# Side-chain swaps in a nanobody designed against UspA

The starting design was a 113-residue nanobody modelled against the universal stress protein UspA from Eggerthellaceae. All structures and binding changes described here were computed, and none was measured. Numbering runs sequentially along each chain rather than following an antibody scheme.

Target: MAVNTMLVAYDESEGAARALDMAASLAETNPQAHIDIVYVVPIPMLDEQQMVNFREILDMMLSDGEELLAEAGQRMGEDVAARTDSLLLTGTSPATEILKLIDQRDYDLVIVGNRGLSGLKEYMGSVSHKVLHGSSVPVLIAK

Starting nanobody: DVQLQASGGGSVQAGGSLRLSCVASQNIDEFQQMGWYRQVPGSQRERVALILGDVSIAAGSVEGRFTISRDNAKNSIYLQMNNLKPEDSAVYYCRAIEHPIYWGQGTQVTVSS

Backbone model:
């Protein structure tokens, strides 16, 4: 069974870069392959007044996310880049937003990075861990 | 798939106003994150304004001048553009941010000095 539609859960980590590289390698050997790269800007749960105070920060975080995704696209060869889309989402729970996207789309494979153990090794809130546990489609962890 | 079609563009003089409309092919009640983007030929599309549920956020370059709104009964979102400047000239697009993007044709806004 061919892997034709891939989702890469991306962030600033080295694991996410490896996940993207793995997806690109798979797409180079399958001309039918398409990649969605998703980054979720984490936002706090805020009421309307708090959100007014947060607007400039959120605008900056969105701009940073857009730059991050542009850099991800630049890592690819021209052919793979032409078959790649970038998705910038927001949410209080990045894993929840990624899992919603998996349920809304017909992906063959989801690729996530493995977070480093430094400083966070016992923390159960890892986005990769939650996606692995909750995904309805195969998940590949890029170590 | 959801299709969102932008309209309402046109030519205005600097300082003028326009209201852009975006009509969805499906009920937009389910979409929590919607937005307006613009593009000048040869440049990347840039974010102009977002609506996140009931909260709206305009990009700094248009803050205080542009307002995004939604009307679920009309299956639409809007961009009210006031005090337009020549640098606002672009093709304007709308999208539901949660979905992979069909950018459509957009609607041209041209602001003359």
């Amino acid at each position: 069974m061919a892997v034709n539609t891939m989702l890469v859960a991306y962030d600033e980590s080295e694991g996410a870069a490896r996940a993207l590289d793995m997806a690109a390698s798979l797409a180079e050997t399958n001309p039918q392959a398409h990649i969605d790269i998703v980054y979720v800007v984490p936002i706090p749960m805020l009421d309307e007044q708090q959100m007014v105070n947060f607007r400039e920060i959120l605008d900056m975080m969105l701009s940073d996310g857009e730059e991050l995704l542009a850099e991800a696209g630049q890592r690819m060869g021209e052919d793979v880049a032409a078959r790649t889309d970038s998705l910038l989402l927001t949410g209080t729970s990045p894993a929840t937003e990624i899992l919603k996207l998996i349920d809304q789309r017909d992906y063959d494979l989801v690729i996530v990075g493995n977070r480093g153990l430094s400083g966070l090794k016992e923390y159960m809130g890892s986005v990769s861990h939650k996606v692995l546990h909750g995904s309805s489609v195969p998940v590949l962890i890029a170590k | 798939d959801v299709q969102l079609q932008a309209s309402g563009g046109g030519s205005v003089q600097a300082g003028g106003s326009l209201r852009l409309s975006c009509v969805a092919s499906q009920n937009i009640d389910e979409f929590q994150q919607m937005g307006w983007y613009r593009q000048v030929p040869g440049s990347q599309r840039e974010r102009v304004a977002l609506i996140l549920g009931d909260v709206s956020i305009a990009a700094g370059s248009v803050e205080g001048r542009f307002t995004i709104s939604r009307d679920n009964a009309k299956n639409s979102i809007y961009l009210q553009m006031n005090n337009l400047k020549p640098e606002d000239s672009a093709v304007y697009y709308c999208r539901a941010i949660e979905h992979p993007i069909y950018w459509g044709q957009g609607t041209q806004v041209t602001v003359s000095s």

The nanobody lay across a target helix and its neighboring strand. Its CDR2 residues L50, V55 and I57 rested against the helix at L62, M51 and L58, respectively. Framework R47 formed salt bridges with target D59 and E66 and hydrogen-bonded to S63, while framework E63 sat near the like-charged target E56. Along the strand, CDR1 Q33 hydrogen-bonded to target T90, and CDR3 P100 leaned on target L87.

## 1. S56→I, A58→Y and P100→Y

Swapping S56→I and A58→Y in CDR2 and P100→Y in CDR3 was predicted to destabilize the complex. Previously, S56 had grazed target R55, A58 had lacked a steady partner, and P100 had met target L87. The bulkier variant could not be placed reliably, so no swap could be singled out.

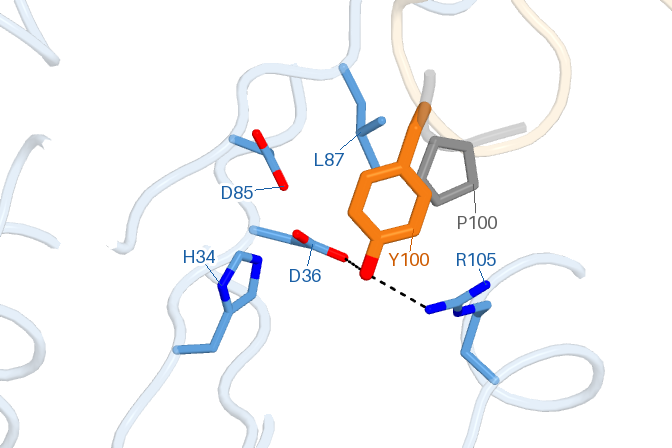
P100→Y is shown near target D85, L87 and R105, with the old side chain gray, the new one orange and target residues blue. The close-ups each come from a single predicted structure, whose polar contacts are dashed; the discussion ignores those that don't recur across predictions.

## 2. L50→I, V55→Y and P100→G

With L50→I and V55→Y in CDR2 and P100→G in CDR3, the nanobody was expected to be a weaker binder. The original residues had all made nonpolar contacts, with target L62, M51 and L87. Reshaping them together may have spoiled the fit, but the new pose was too uncertain to tell.

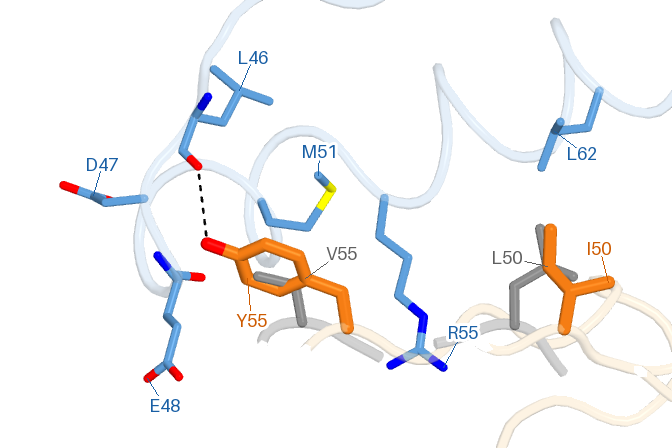
V55→Y and L50→I are shown near target M51, R55 and L62.

## 3. I101→Q

The CDR3 swap I101→Q was predicted to stabilize the complex, and this variant became the incumbent, the best design so far. Isoleucine had made no consistent target contact, whereas glutamine brushed target R105. A polar amide may suit that charged neighborhood better, although so light a touch explained little.

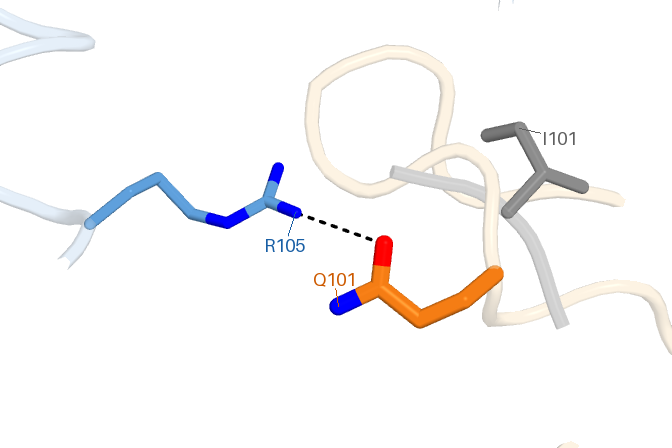
I101→Q is shown beside target R105.

## 4. V55→L

V55→L in CDR2 left predicted binding about the same, and valine stayed. Both side chains nestled against target M51, suggesting that this hydrophobic contact tolerated an extra carbon without profiting from it.

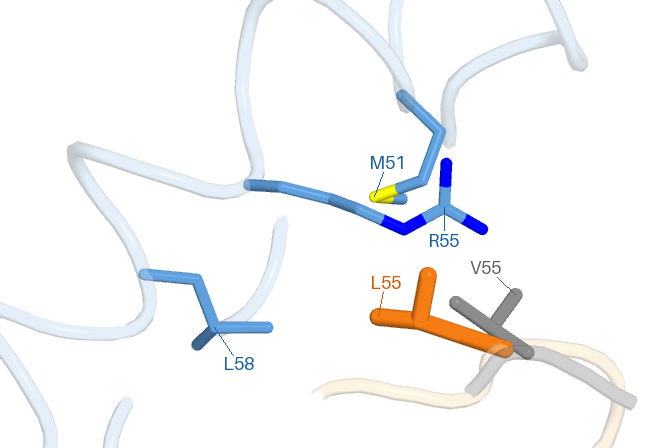
V55→L is shown near target M51, R55 and L58.

## 5. A59→G, P100→F and Q101→W

A weaker binder was expected from A59→G in CDR2 combined with P100→F and Q101→W in CDR3. Position 59 still skimmed target D59. F100 left the proline's partners, target D85 and L87, for Q104 and R105, while W101 spread over target D36, L87 and R105.

Elsewhere, binder Q32 replaced Q33 in bonding to the target T90 backbone, and binder D54 approached the like-charged target E48. That repulsion may have offset the added aromatic packing. The swaps were discarded.

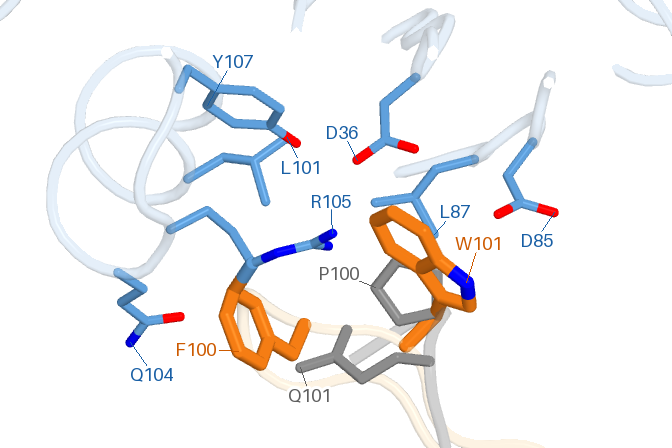
Q101→W and P100→F are shown near target D36, L87, Q104 and R105, with the old binder laid onto the new pose.

## 6. H99→N

H99→N in CDR3 was predicted to destabilize the complex. Histidine had lightly touched target Q104 and R105, and the smaller asparagine reached only R105. Although binder I97 gained contact with target L89, histidine was retained. Its ring may have helped shape the loop, but the contacts left the cause unclear.

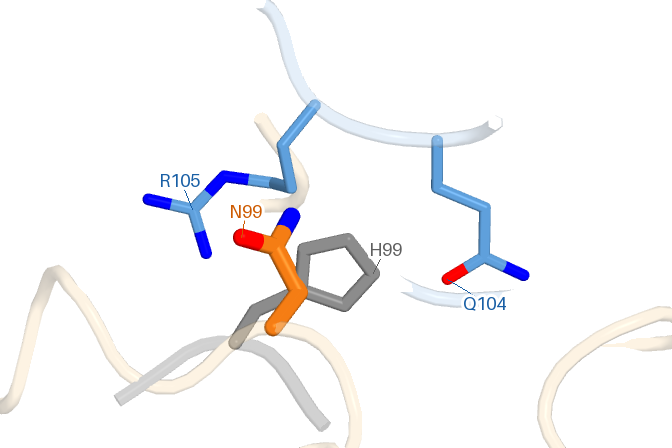
H99→N is shown near target Q104 and R105.

## 7. E98→I

The variant carrying E98→I in CDR3 was expected to be a weaker binder. Glutamate had sat loosely among target L87, L89, L101 and R105, and with isoleucine no dependable pose emerged. Branching next to the backbone might have constrained the loop unfavorably.

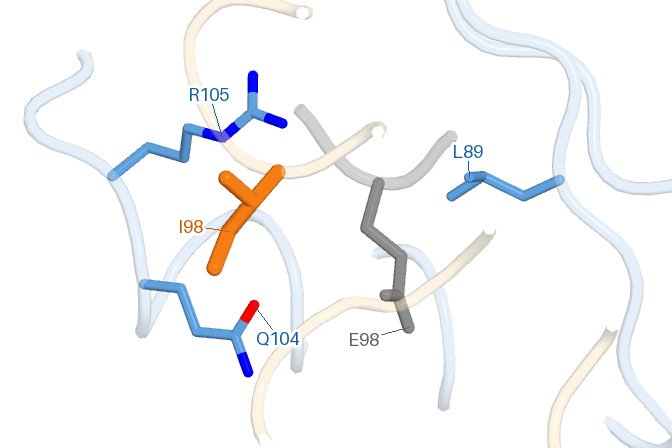
E98→I is shown near target L89, Q104 and R105.

## 8. L52→I

Predicted stability hardly moved with L52→I in CDR2, so the incumbent stood. Both isomers lay against target T90, consistent with a contact that accepted either hydrophobic shape.

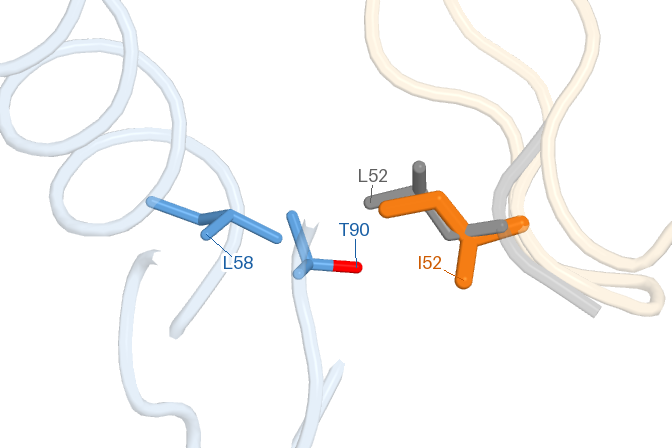
L52→I is shown near target L58 and T90.

## 9. I57→Q, A59→N and R95→E

Together, I57→Q and A59→N in CDR2 and R95→E in CDR3 were predicted to destabilize the complex severely. I57 had fitted against target R55, L58 and D59, A59 had grazed D59, and R95 had hydrogen-bonded to the target S86 backbone. No trustworthy pose remained. Making a hydrophobic contact polar and reversing a charge were both plausible causes.

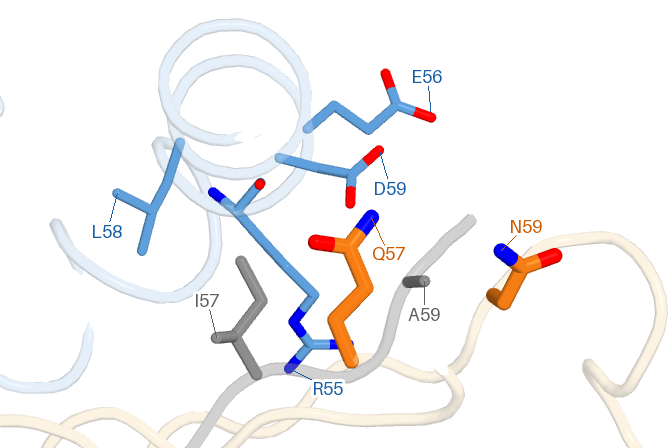
I57→Q and A59→N are shown near target R55, L58 and D59.

## 10. P100→Y

With P100→Y alone in CDR3, the nanobody was expected to be a much stronger binder. Proline had contacted target D85 and L87. Tyrosine instead lay against target L101 and R105, and its backbone hydrogen-bonded to Q104. An aromatic ring can cover both leucine and arginine, and removing proline frees the backbone, so either effect may have helped.

In CDR1, Q32 gained hydrogen bonds to target E97 and the T90 backbone, while Q33 moved its backbone bond from target T90 to L88. This variant became the incumbent. The same swap had fared poorly in variant 1, suggesting that its companions there, or the earlier I101 background, had masked its value.

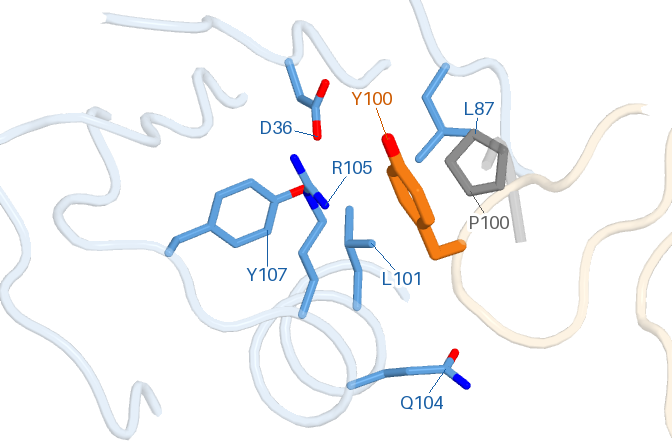
P100→Y is shown near target L101, Q104 and R105, with the old binder laid onto the new pose.

## 11. A59→P

A59→P in CDR2 was predicted to be roughly neutral and was not kept. Proline, like alanine, only skirted target D59, so its rigidity apparently offered little at this edge of the interface.

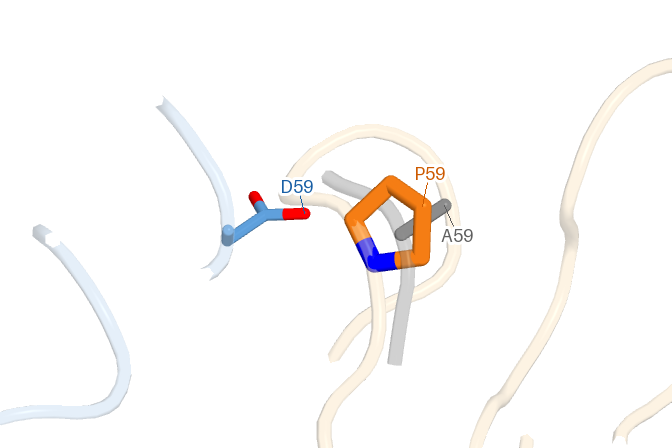
A59→P is shown beside target D59.

## 12. D54→P and E98→L

Pairing D54→P in CDR2 with E98→L in CDR3 was predicted to stabilize the complex, and both swaps were carried forward. Aspartate had lacked a steady partner, whereas proline settled against target E48 and M51. Removing an acid near E48 while adding nonpolar surface plausibly helped, though neither swap was tested alone.

L98, like the glutamate before it, only brushed target Q104. Binder Y102 gained a hydrogen bond to Q104, while H99 and Y100 lost their backbone bonds to it, and Q33 lost its bond to target L88.

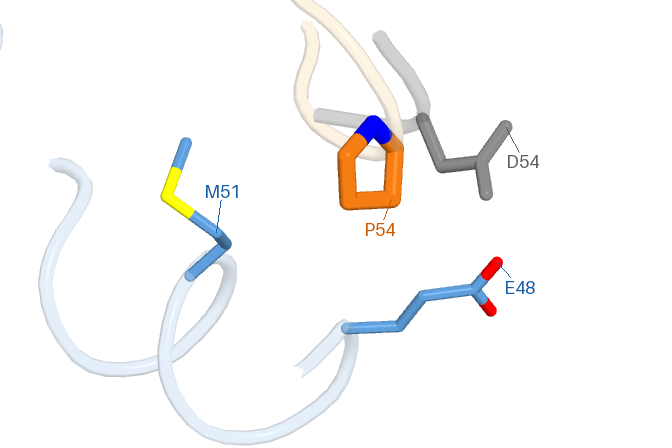
D54→P is shown near target E48 and M51.

## 13. I57→L and R95→G

Neither a stronger nor a weaker binder was expected from I57→L in CDR2 with R95→G in CDR3, and the incumbent remained. Leucine kept contact with target R55 and L58 but not D59. Glycine gave up arginine's hydrogen bond to the target L88 backbone, and binder Q32 let go of target T90. Those strand contacts therefore seemed dispensable, unless leucine compensated.

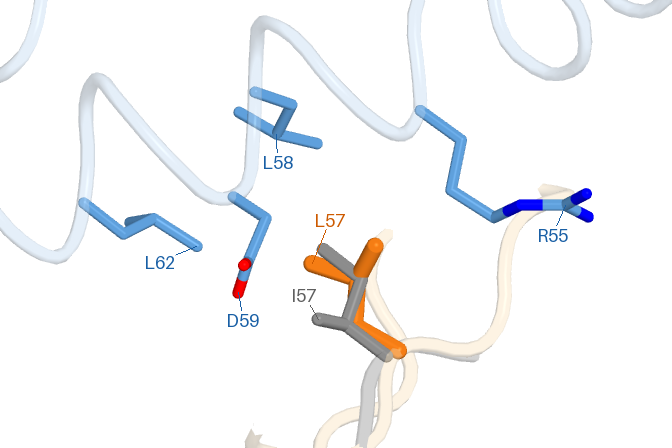
I57→L is shown near target R55, L58, D59 and L62.

## 14. P54→A and A58→I

The CDR2 swaps P54→A and A58→I made little difference to predicted stability and were dropped. Alanine kept contact with target E48 but lost M51, while position 58 remained at the fringe of target D59. A small, uncharged residue at 54 may thus have mattered more than proline's ring.

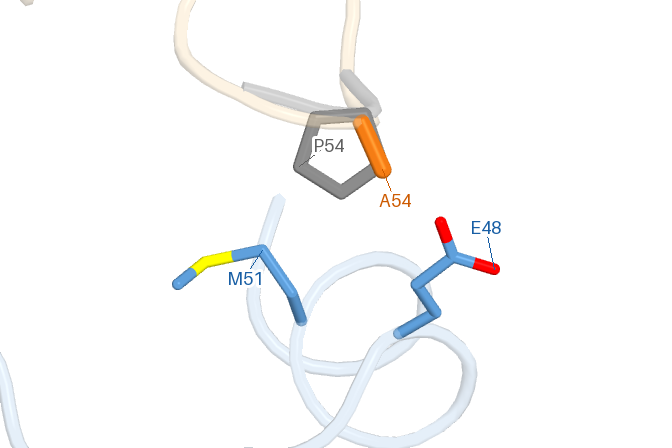
P54→A is shown near target E48 and M51.

## 15. Q32→E, L52→I and I97→T

Combining Q32→E in CDR1, L52→I in CDR2 and I97→T in CDR3 gave what was expected to be a stronger binder, and it became the incumbent. Position 52 kept target L58 and traded T90 for L62, a good hydrophobic match. T97 preserved contact with target L89. E32, however, lost glutamine's hydrogen bonds to target T90 and E97 and sat near E97's like charge.

Binder Q33 regained the target L88 backbone and rested on T90, L98 made a backbone bond to target Q104, and R47 loosened against target E66. This resettling may have outweighed the repulsion. No swap could claim the gain, particularly since L52→I alone had been neutral.

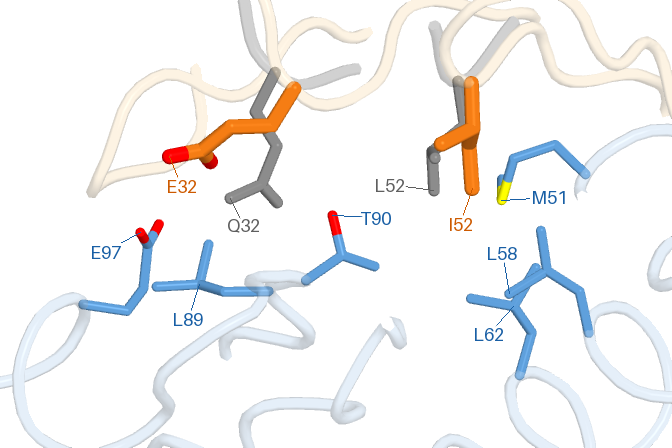
L52→I and Q32→E are shown near target L58, L62, T90 and E97.

## 16. E32→Y

E32→Y in CDR1 was predicted to destabilize the complex sharply. Tyrosine removed the like-charge pairing with target E97 but made only glancing contact with target I43 and T90. Binder Q33 lost its hold on target L88 and T90, and I52 lost L62. New packing by binder R47 on target E66 and V55 on target V52 did not compensate. The bulky ring probably displaced its neighbors, and glutamate stayed.

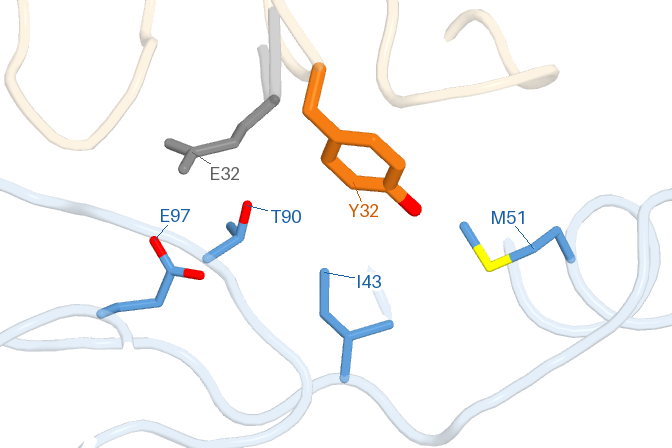
E32→Y is shown near target I43, T90 and E97.

## 17. S56→D

With S56→D in CDR2, expected binding was essentially unchanged, so serine was retained. Aspartate, like serine, only grazed target R55 and formed no salt bridge, suggesting the position was too peripheral to exploit that charge. Binder R47 added contact with target L62 without evident benefit.

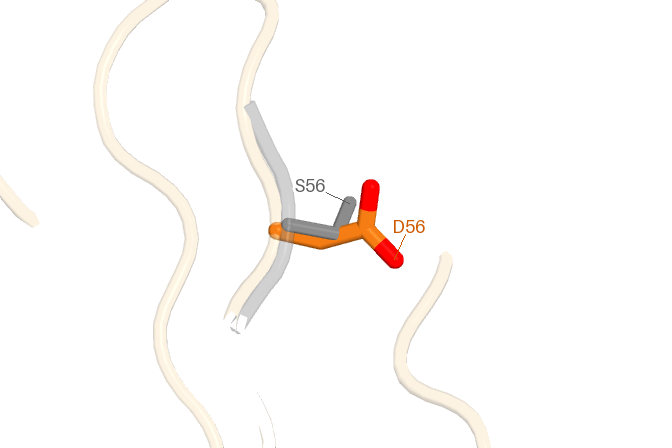
S56→D is shown with no target residue close enough to be drawn.

## 18. Q33→T, P54→K and H99→Y

A far weaker binder was expected from Q33→T in CDR1, P54→K in CDR2 and H99→Y in CDR3. The shorter T33 lost the target L88 backbone bond and scarcely reached T90. K54 kept target E48 but lost M51. Y99 kept target K100 but gave up histidine's packing and hydrogen bonds with target E97.

Binder I52 also lost target L62, and L98 lost its bond to target Q104, while R47 drew closer to target D59, L62 and E66. The lost hydrogen bonds plausibly drove the decline, though the swaps were not separated.

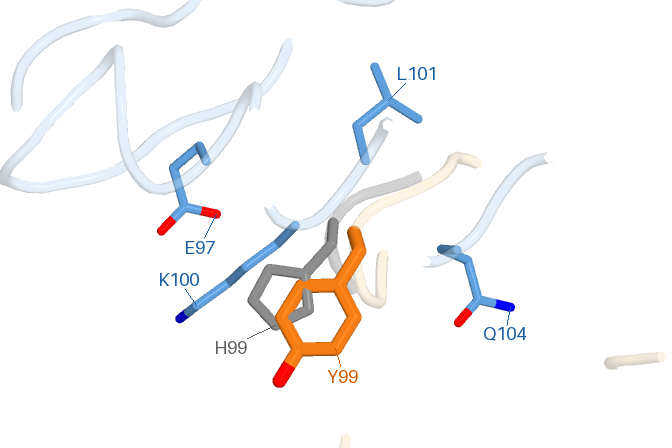
H99→Y is shown near target E97, K100, L101 and Q104.

## The resulting design

Variant 15 was the best overall, carrying Q32→E, L52→I, D54→P, I97→T, E98→L, P100→Y and I101→Q. Its interface was confidently modelled, and it was expected to be a much stronger binder than the starting design.

Final nanobody: DVQLQASGGGSVQAGGSLRLSCVASQNIDEFEQMGWYRQVPGSQRERVALIIGPVSIAAGSVEGRFTISRDNAKNSIYLQMNNLKPEDSAVYYCRATLHYQYWGQGTQVTVSS

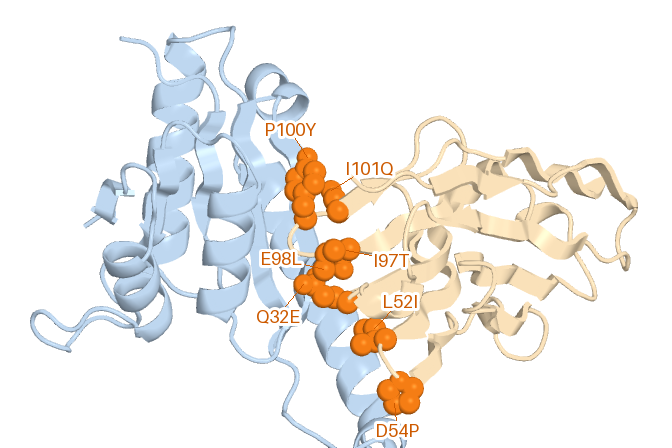
The final complex is shown with the target pale blue, the binder pale orange and side chains that differ from the start as orange spheres.

## What this target wants from a binder

The predictions favored compact nonpolar residues at binder positions 52, 54, 55 and 57, covering the target helix around M51, L58 and L62. Binder R47 complemented target D59 and E66, although it was never swapped.

In CDR3, the clearest preference was tyrosine at 100, which finally lay against target L87, L101 and R105. Around it, the predictions favored hydrogen-bonding side chains: binder H99 toward target E97, Q101 toward the target S86 backbone and Y102 toward target Q104. In CDR1, binder Q33 supplied the reach to bond with the target L88 backbone.

The predictions argued against tyrosine at binder position 32, asparagine at 99 and isoleucine at 98. Combinations that shortened Q33 or made I57 polar also fared badly, while binder positions 56, 58 and 59 offered no evident gain. Swaps were best judged by their effect on the whole modelled interface, since relieving a local repulsion could cost better contacts nearby.